Reshaping a minibinder against a DUF5580 protein

A protein surface that mixes arginines with nonpolar side chains poses a chemical problem: a binder has to cover the greasy parts without leaving the neighbouring charges stripped of water and unpaired. The helical site considered here, on a DUF5580 domain-containing protein from Callorhinchus milii, is such a surface. Nothing has been assayed, and every structure and effect on binding below is a model's prediction.

The target sequence is: MKDKNHNSGVDNPSRGGKVLKIPGKIRRLESESMMEQDKESKLQEKNWIDRFTRLERALHLLDNRTAGGLYQCEARRVINNYNLIHHLNLRPQKIQEALDQFQSNGKVIVEPILQYLKEL

The starting minibinder, 90 residues long, is: GIKELKKKLEKLFEKVKDKNEEDKESFKEAAEELLEELVKLFRKNPDDEEVEDLFEYFLVILAANAKDNEGLQEIQEKAVEEYRKFRKKQ

Predicted structure:
């Protein structure tokens, strides 16, 4: 048997600093600061990811309801609608690239499409 | 409320799977009624995640079935516009 887990050092030094740092904590906005701009940028990125999650849910819902037989035109329509209503700023060329790359016989493969769109 | 609307949405989705041309006008009328009900419910419950999920489910149904149905295309555009208005207020 290895030594019992005696871990006094692990509990003390980093316990509060890492776990209790809440990325979404709202701070008073201070103009022109590099840290203020970096914090604003990270908040907008998290906000964008939350909005993109709604597209992910919508496409998976539709894909499940069609038993994996989702056509490119149907997927394109959902992506375009969510791009507009959730301001995802997806370029038309990137959407077309995703749909063209990740298909089989005109039926889309949803997961890689979403990963491609989630990347810049 | 939400339970009745959810039943109406599932009913609409089942009808859309039928490729019956005779039903296109009936789908338009049902979809218009549902949109009005969803907008009212959203206004009363702007922070309710279940209501937002129902509205998005409606958008998915419309997007999946608008290809050859101009009536549904019109309702899809209106629904997207109404949802955008609501999202701006949040």

At the outset, binder helix 1 meets target R65, helix 3 lies across target R54, L61, L62 and Y82, and helix 4 rests against target R77, N81, L84 and I85. Each variant is made from the best design so far, called the baseline, and compared with it. Mutations always refer to the binder.

The predicted binding call for Y57→R is no change. In helix 3, the tyrosine lies against target L61 and R65 and hydrogen bonds to the latter. The arginine gives this up and places a positive charge near target R65. That looks unfavourable, so the contacts do not explain the neutral result. The baseline keeps Y57.

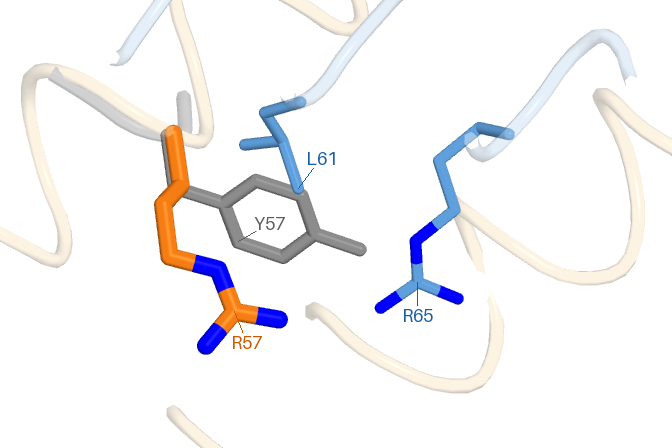
Y57→R beside target L61 and R65, with the old side chain in gray, the new one in orange and target residues in blue. In every panel, a dashed line is a polar contact in that particular model; the text follows the consensus of the predictions, so the two can differ.

From what the model says, Q76→E likely enhances binding by a large margin. The glutamine in helix 4 simply rests against target R77, whereas the glutamate forms a salt bridge with it and a hydrogen bond to target N81. The two side chains are nearly the same shape, so the gain probably comes from putting a negative charge where it can already reach the arginine. This variant becomes the baseline.

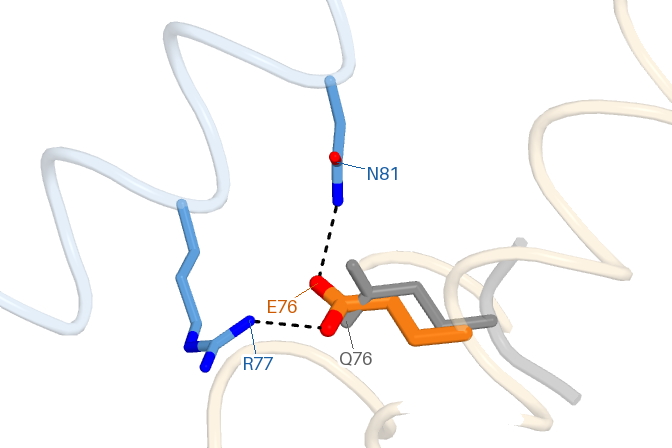
Q76→E with target R77 and N81.

The binder is altered by F13→M, and its modelled grip on the target stays as it was. The phenylalanine in helix 1 leans on target R65, which the flexible methionine only grazes. The ring's contact with that arginine therefore seems to contribute little, and the mutation is not kept.

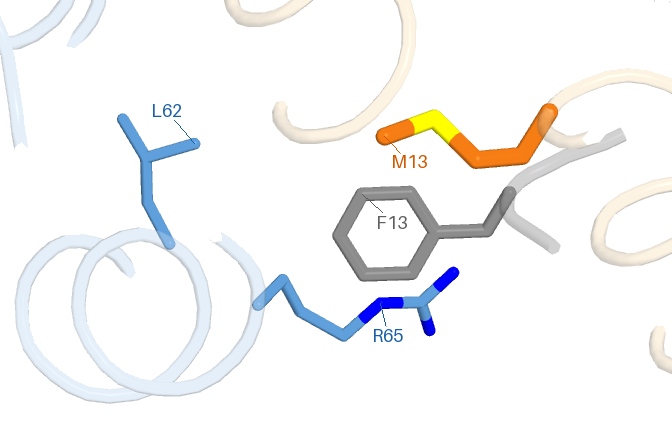
F13→M with target L62 and R65.

In the calculation, F13→Y appears to be neutral. Tyrosine sits against target R65 just as phenylalanine does, and its added hydroxyl finds no new partner on the target. The baseline retains F13.

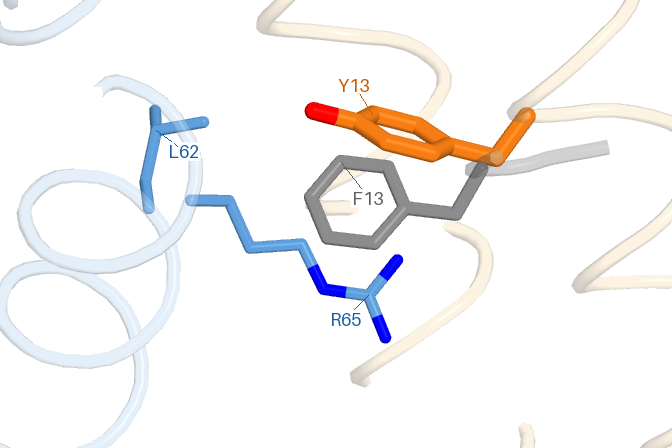
F13→Y with target L62 and R65.

Variant E49→Q shows no change in predicted affinity. Both side chains at this helix 3 position make only glancing contact with target R54. Removing a charge that is not engaged in a steady salt bridge plausibly costs little. E49 stays.

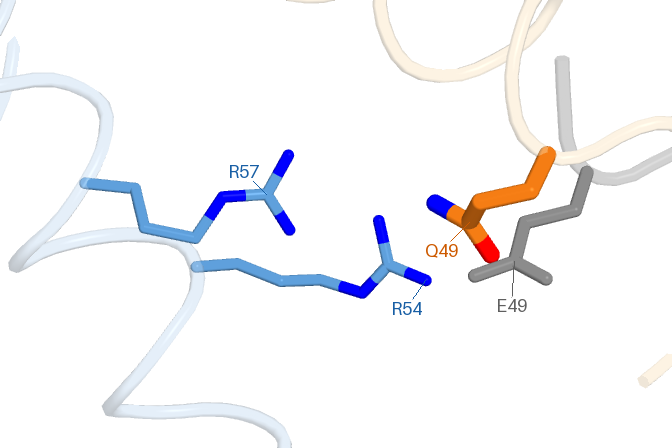
E49→Q with target R54 and R57.

For K17→R, the computed verdict on binding is no change. The lysine in helix 1 skims target R65, and the arginine skims both R65 and target A67. The charge is conserved and the contact remains marginal, which may be why nothing is gained. The baseline stands.

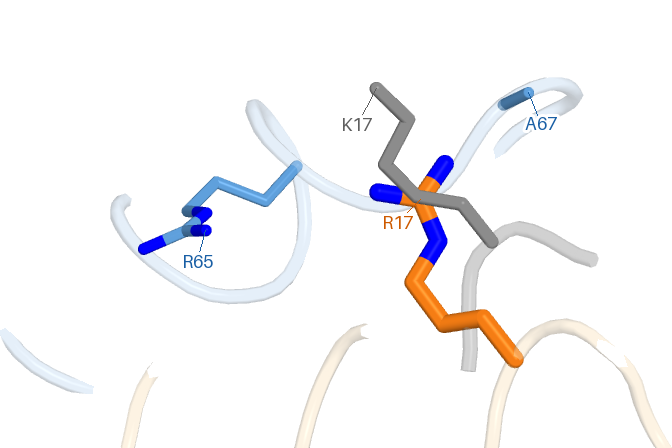
K17→R with target R65 and A67, the old binder laid onto the new pose.

According to the model, K19→W likely has no effect on binding. This position lies in a binder loop, where neither residue keeps in touch with the target. Even a large hydrophobic ring presumably offers little without a surface to bury itself against, and it is not carried forward.

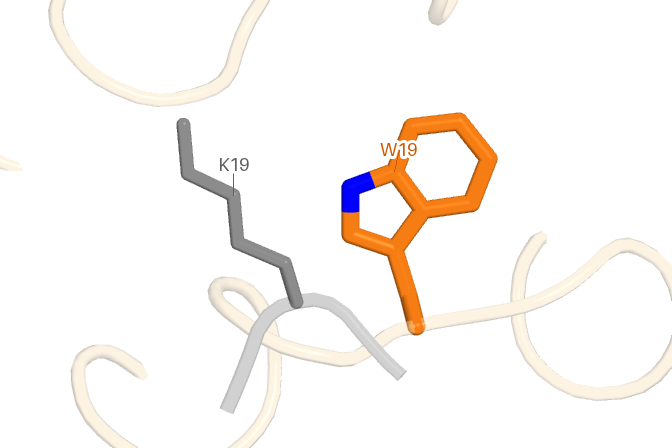
K19→W, the old binder laid onto the new pose, with no target residue near enough to draw.

With L59→I, the binder's predicted grip tightens. The leucine in helix 3 only brushes target I85, while the isoleucine settles against target N81. Elsewhere, binder E49 gains a salt bridge with target R54, and binder V60 loses its contact with target A58. Isoleucine has the same atoms as leucine but branches closer to the backbone, so the benefit may reflect a better local fit, small adjustments along the helix, or both. I59 joins E76 in the baseline.

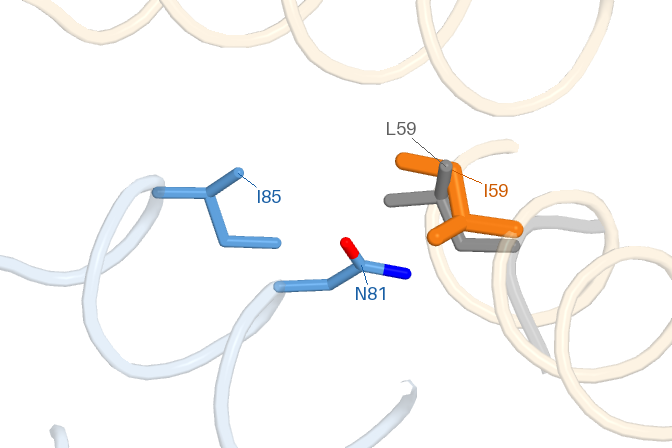
L59→I with target N81 and I85.

As modelled, V80→P appears to compromise binding severely. The valine in helix 4 sits against target N81, but the proline holds no lasting contact, and the binder shifts on the target. Binder E10 and E14 lose their salt bridges to target R65, binder F13 moves from that arginine to target L62 and E74, and binder E56 picks up a salt bridge with target R57. Proline lacks the backbone amide hydrogen that a helix relies on, so a distorted helix 4 is a likely cause of these distant changes. V80 is retained.

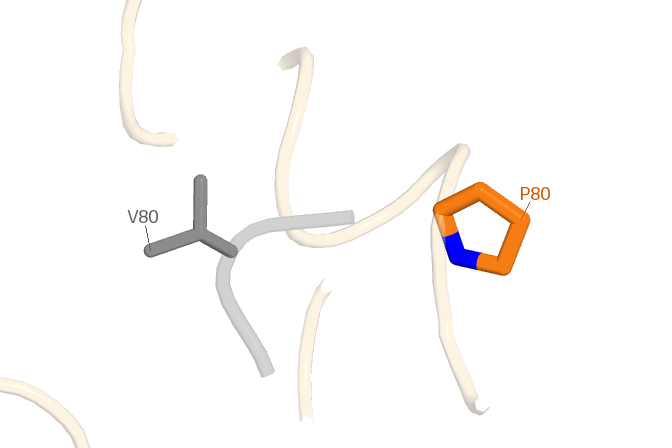
V80→P, the old binder laid onto the new pose, with no target residue near enough to draw.

Variant D53→N, assessed against the target, gives no change in computed affinity. The aspartate in helix 3 forms salt bridges with target R54 and R57, and the asparagine replaces them with a hydrogen bond to R54. Ion pairs can be worth little when their attraction only repays the cost of shedding water, which may be the case here. D53 remains.

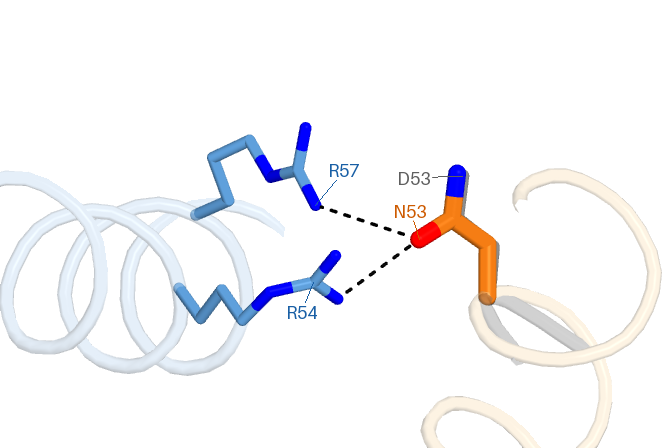
D53→N with target R54 and R57.

The model's binding call for D53→E is no change. Glutamate preserves the charge, but the longer side chain loses the salt bridges and scarcely meets target R54. Meanwhile, binder Y83 comes to lie against target H86, and binder R87 hydrogen bonds to the same histidine. These contacts could offset a loss, or there may be little loss to offset. The baseline is unchanged.

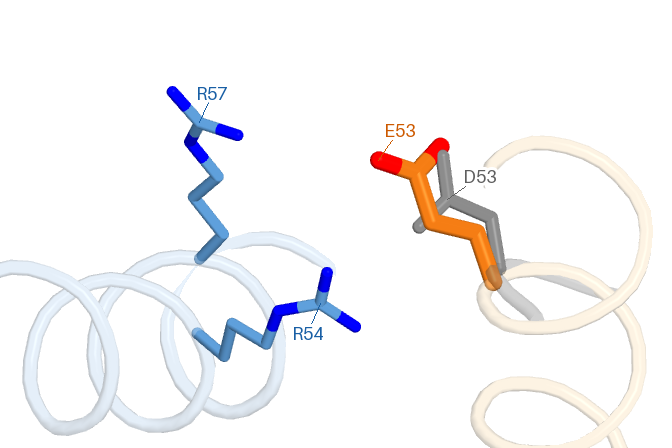
D53→E with target R54 and R57.

The model indicates that E56→Y likely diminishes binding greatly. The glutamate in helix 3 nestles against target R54 and Y82, forming a salt bridge with the arginine and hydrogen bonds to target Y82 and H86. With tyrosine, the binder cannot be placed reliably, so there are no new contacts to interpret. A bulky neutral ring probably cannot satisfy the polar groups gathered around the carboxylate. E56 is kept.

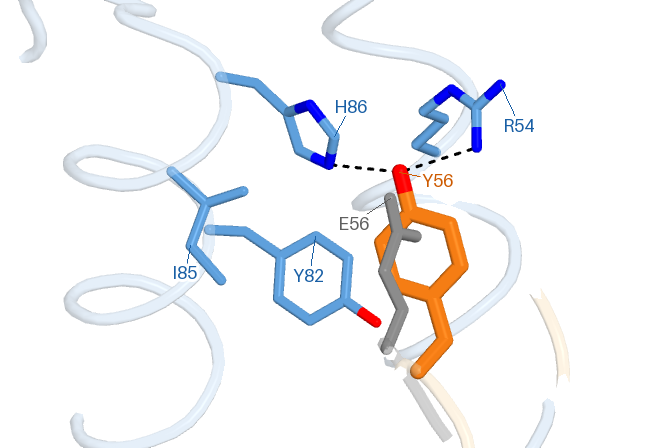
E56→Y with target R54, Y82, I85 and H86.

The binder is altered by R84→Y, and its expected hold on the target loosens. The arginine in helix 4 lies along target L84 and I85. Tyrosine maintains those contacts and adds target H87, but binder A63 loses its packing against target V78. Accommodating the rigid ring may disturb the fit of helix 3, a reminder to inspect the whole interface when a mutation gains a local contact. R84 stays.

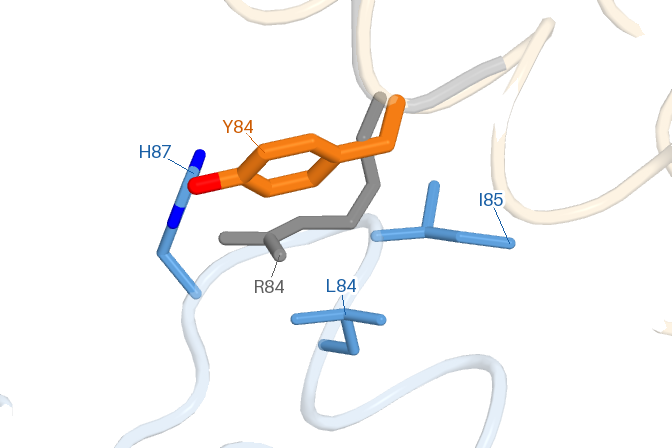
R84→Y with target L84, I85 and H87.

By the prediction, D53→S appears to be neutral. The short serine gives up the salt bridges to target R54 and R57 and makes no persistent contact of its own. Binder E49 also loses its bridge to target R54, while binder Y83 gains contact with target H86. Together with the asparagine and glutamate variants, this suggests that the ion pairs at position 53 are dispensable. The baseline continues with D53.

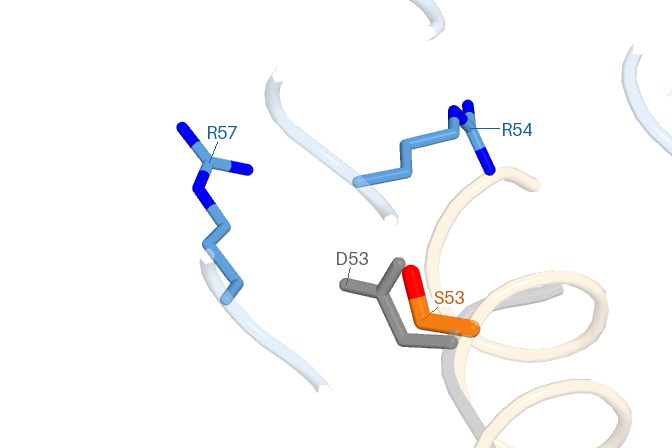
D53→S with target R54 and R57.

Variant Y83→F leaves modelled affinity about where it was. The tyrosine in helix 4 covers target I85, and phenylalanine covers both I85 and target H86. Binder V80 also gains contact with target I85, while binder E14 loses its salt bridge to target R65. The hydroxyl seems unnecessary, but removing it brings no net advantage, so Y83 remains.

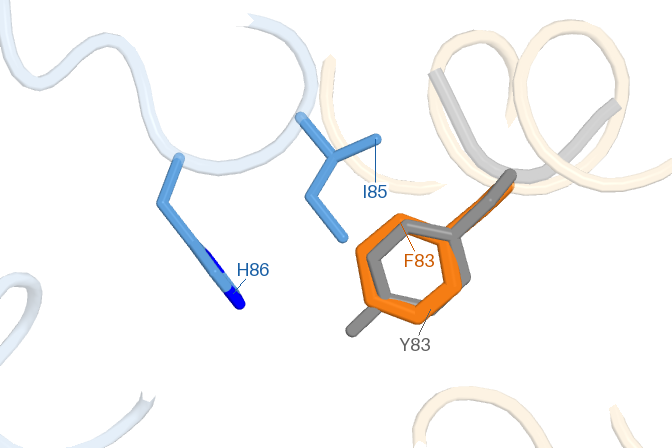
Y83→F with target I85 and H86.

The predicted binding call for F13→W is a gain. Where phenylalanine rests only on target R65, tryptophan spans R65 and target L62. Its larger ring system can plausibly stay beside the arginine while shielding the leucine from water. Neither methionine nor tyrosine makes that leucine contact, which fits their neutral outcomes and points to reach as the useful property. W13 enters the baseline alongside I59 and E76.

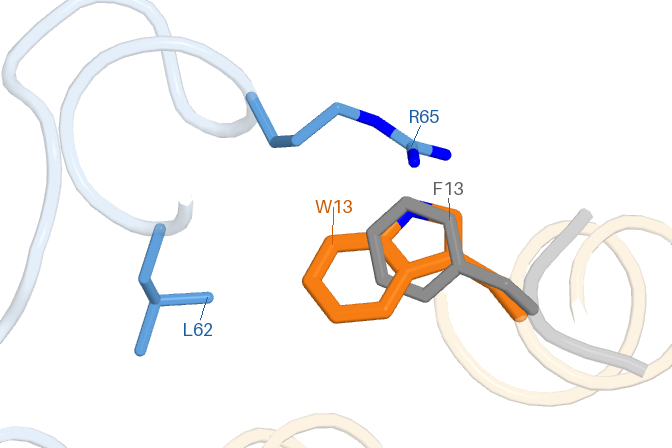
F13→W with target L62 and R65.

From what the model says, Y83→F, now made on the baseline carrying W13, likely has no effect on binding. The ring again extends its contact from target I85 to include H86, and this time binder R87 gains a hydrogen bond to that histidine. The same outcome in both backgrounds supports the view that either ring serves here. Y83 is kept.

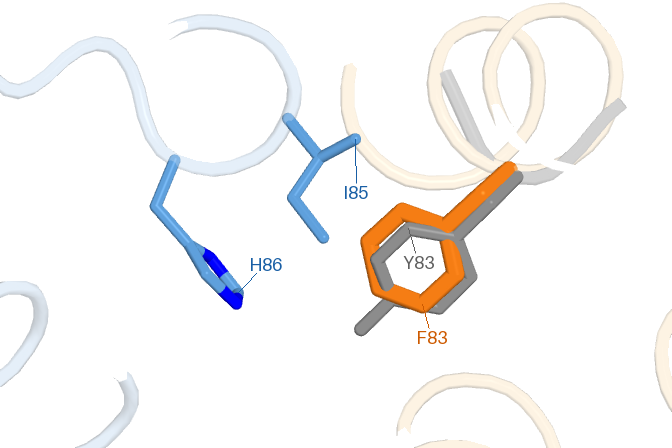
Y83→F with target I85 and H86.

After R87→K, the binder's computed grip is much as before. The arginine near the end of helix 4 lies at the fringe of target R51, I85 and H86, and the shorter lysine has no stable contact at all. There is apparently little to lose at this edge, and the baseline keeps R87.

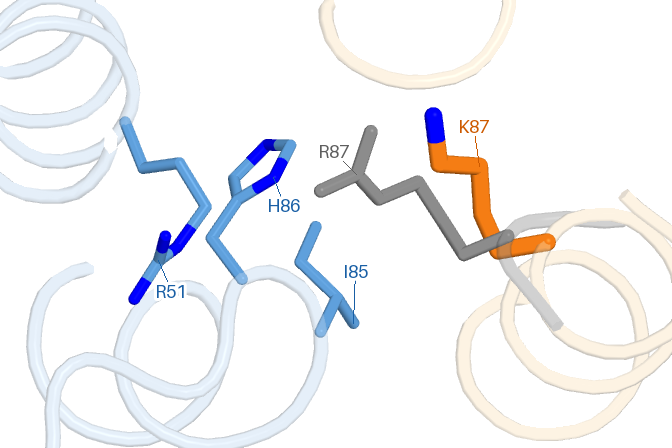
R87→K with target R51, I85 and H86.

The best design overall combines Q76→E, L59→I and F13→W. It is predicted to bind far better than the starting minibinder, and its interface is modelled with confidence.

Its sequence is: GIKELKKKLEKLWEKVKDKNEEDKESFKEAAEELLEELVKLFRKNPDDEEVEDLFEYFIVILAANAKDNEGLQEIEEKAVEEYRKFRKKQ

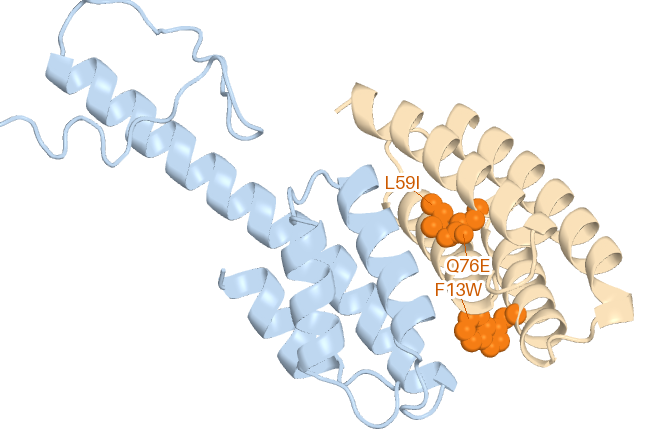
The whole final complex, with the target in pale blue, the binder in pale orange and the side chains that differ from the start as orange spheres.

For this target, the predictions favour acidic side chains placed where they can both pair with an arginine and accept hydrogen bonds. Binder E56 does this among target R54, Y82 and H86, and binder E76 does it with target R77 and N81. They also favour a broad aromatic ring at binder position 13, where tryptophan reaches target L62 as well as R65, and isoleucine over leucine at position 59, against target N81. Binder V60, A63 and A64 supply compact nonpolar packing, and binder E10 and E14 pair with target R65, although no variant tests these positions.

The predictions argue against proline at binder position 80, tyrosine in place of the carboxylate at 56, and tyrosine in place of the flexible arginine at 84. They are indifferent to the substitutions tried at binder positions 17, 19, 49, 53, 57, 83 and 87, even where a salt bridge or hydrogen bond disappears. What they favour overall is a binder with unbroken helices, glutamates at 56 and 76, and nonpolar side chains shaped to fit the surface between the target's arginines.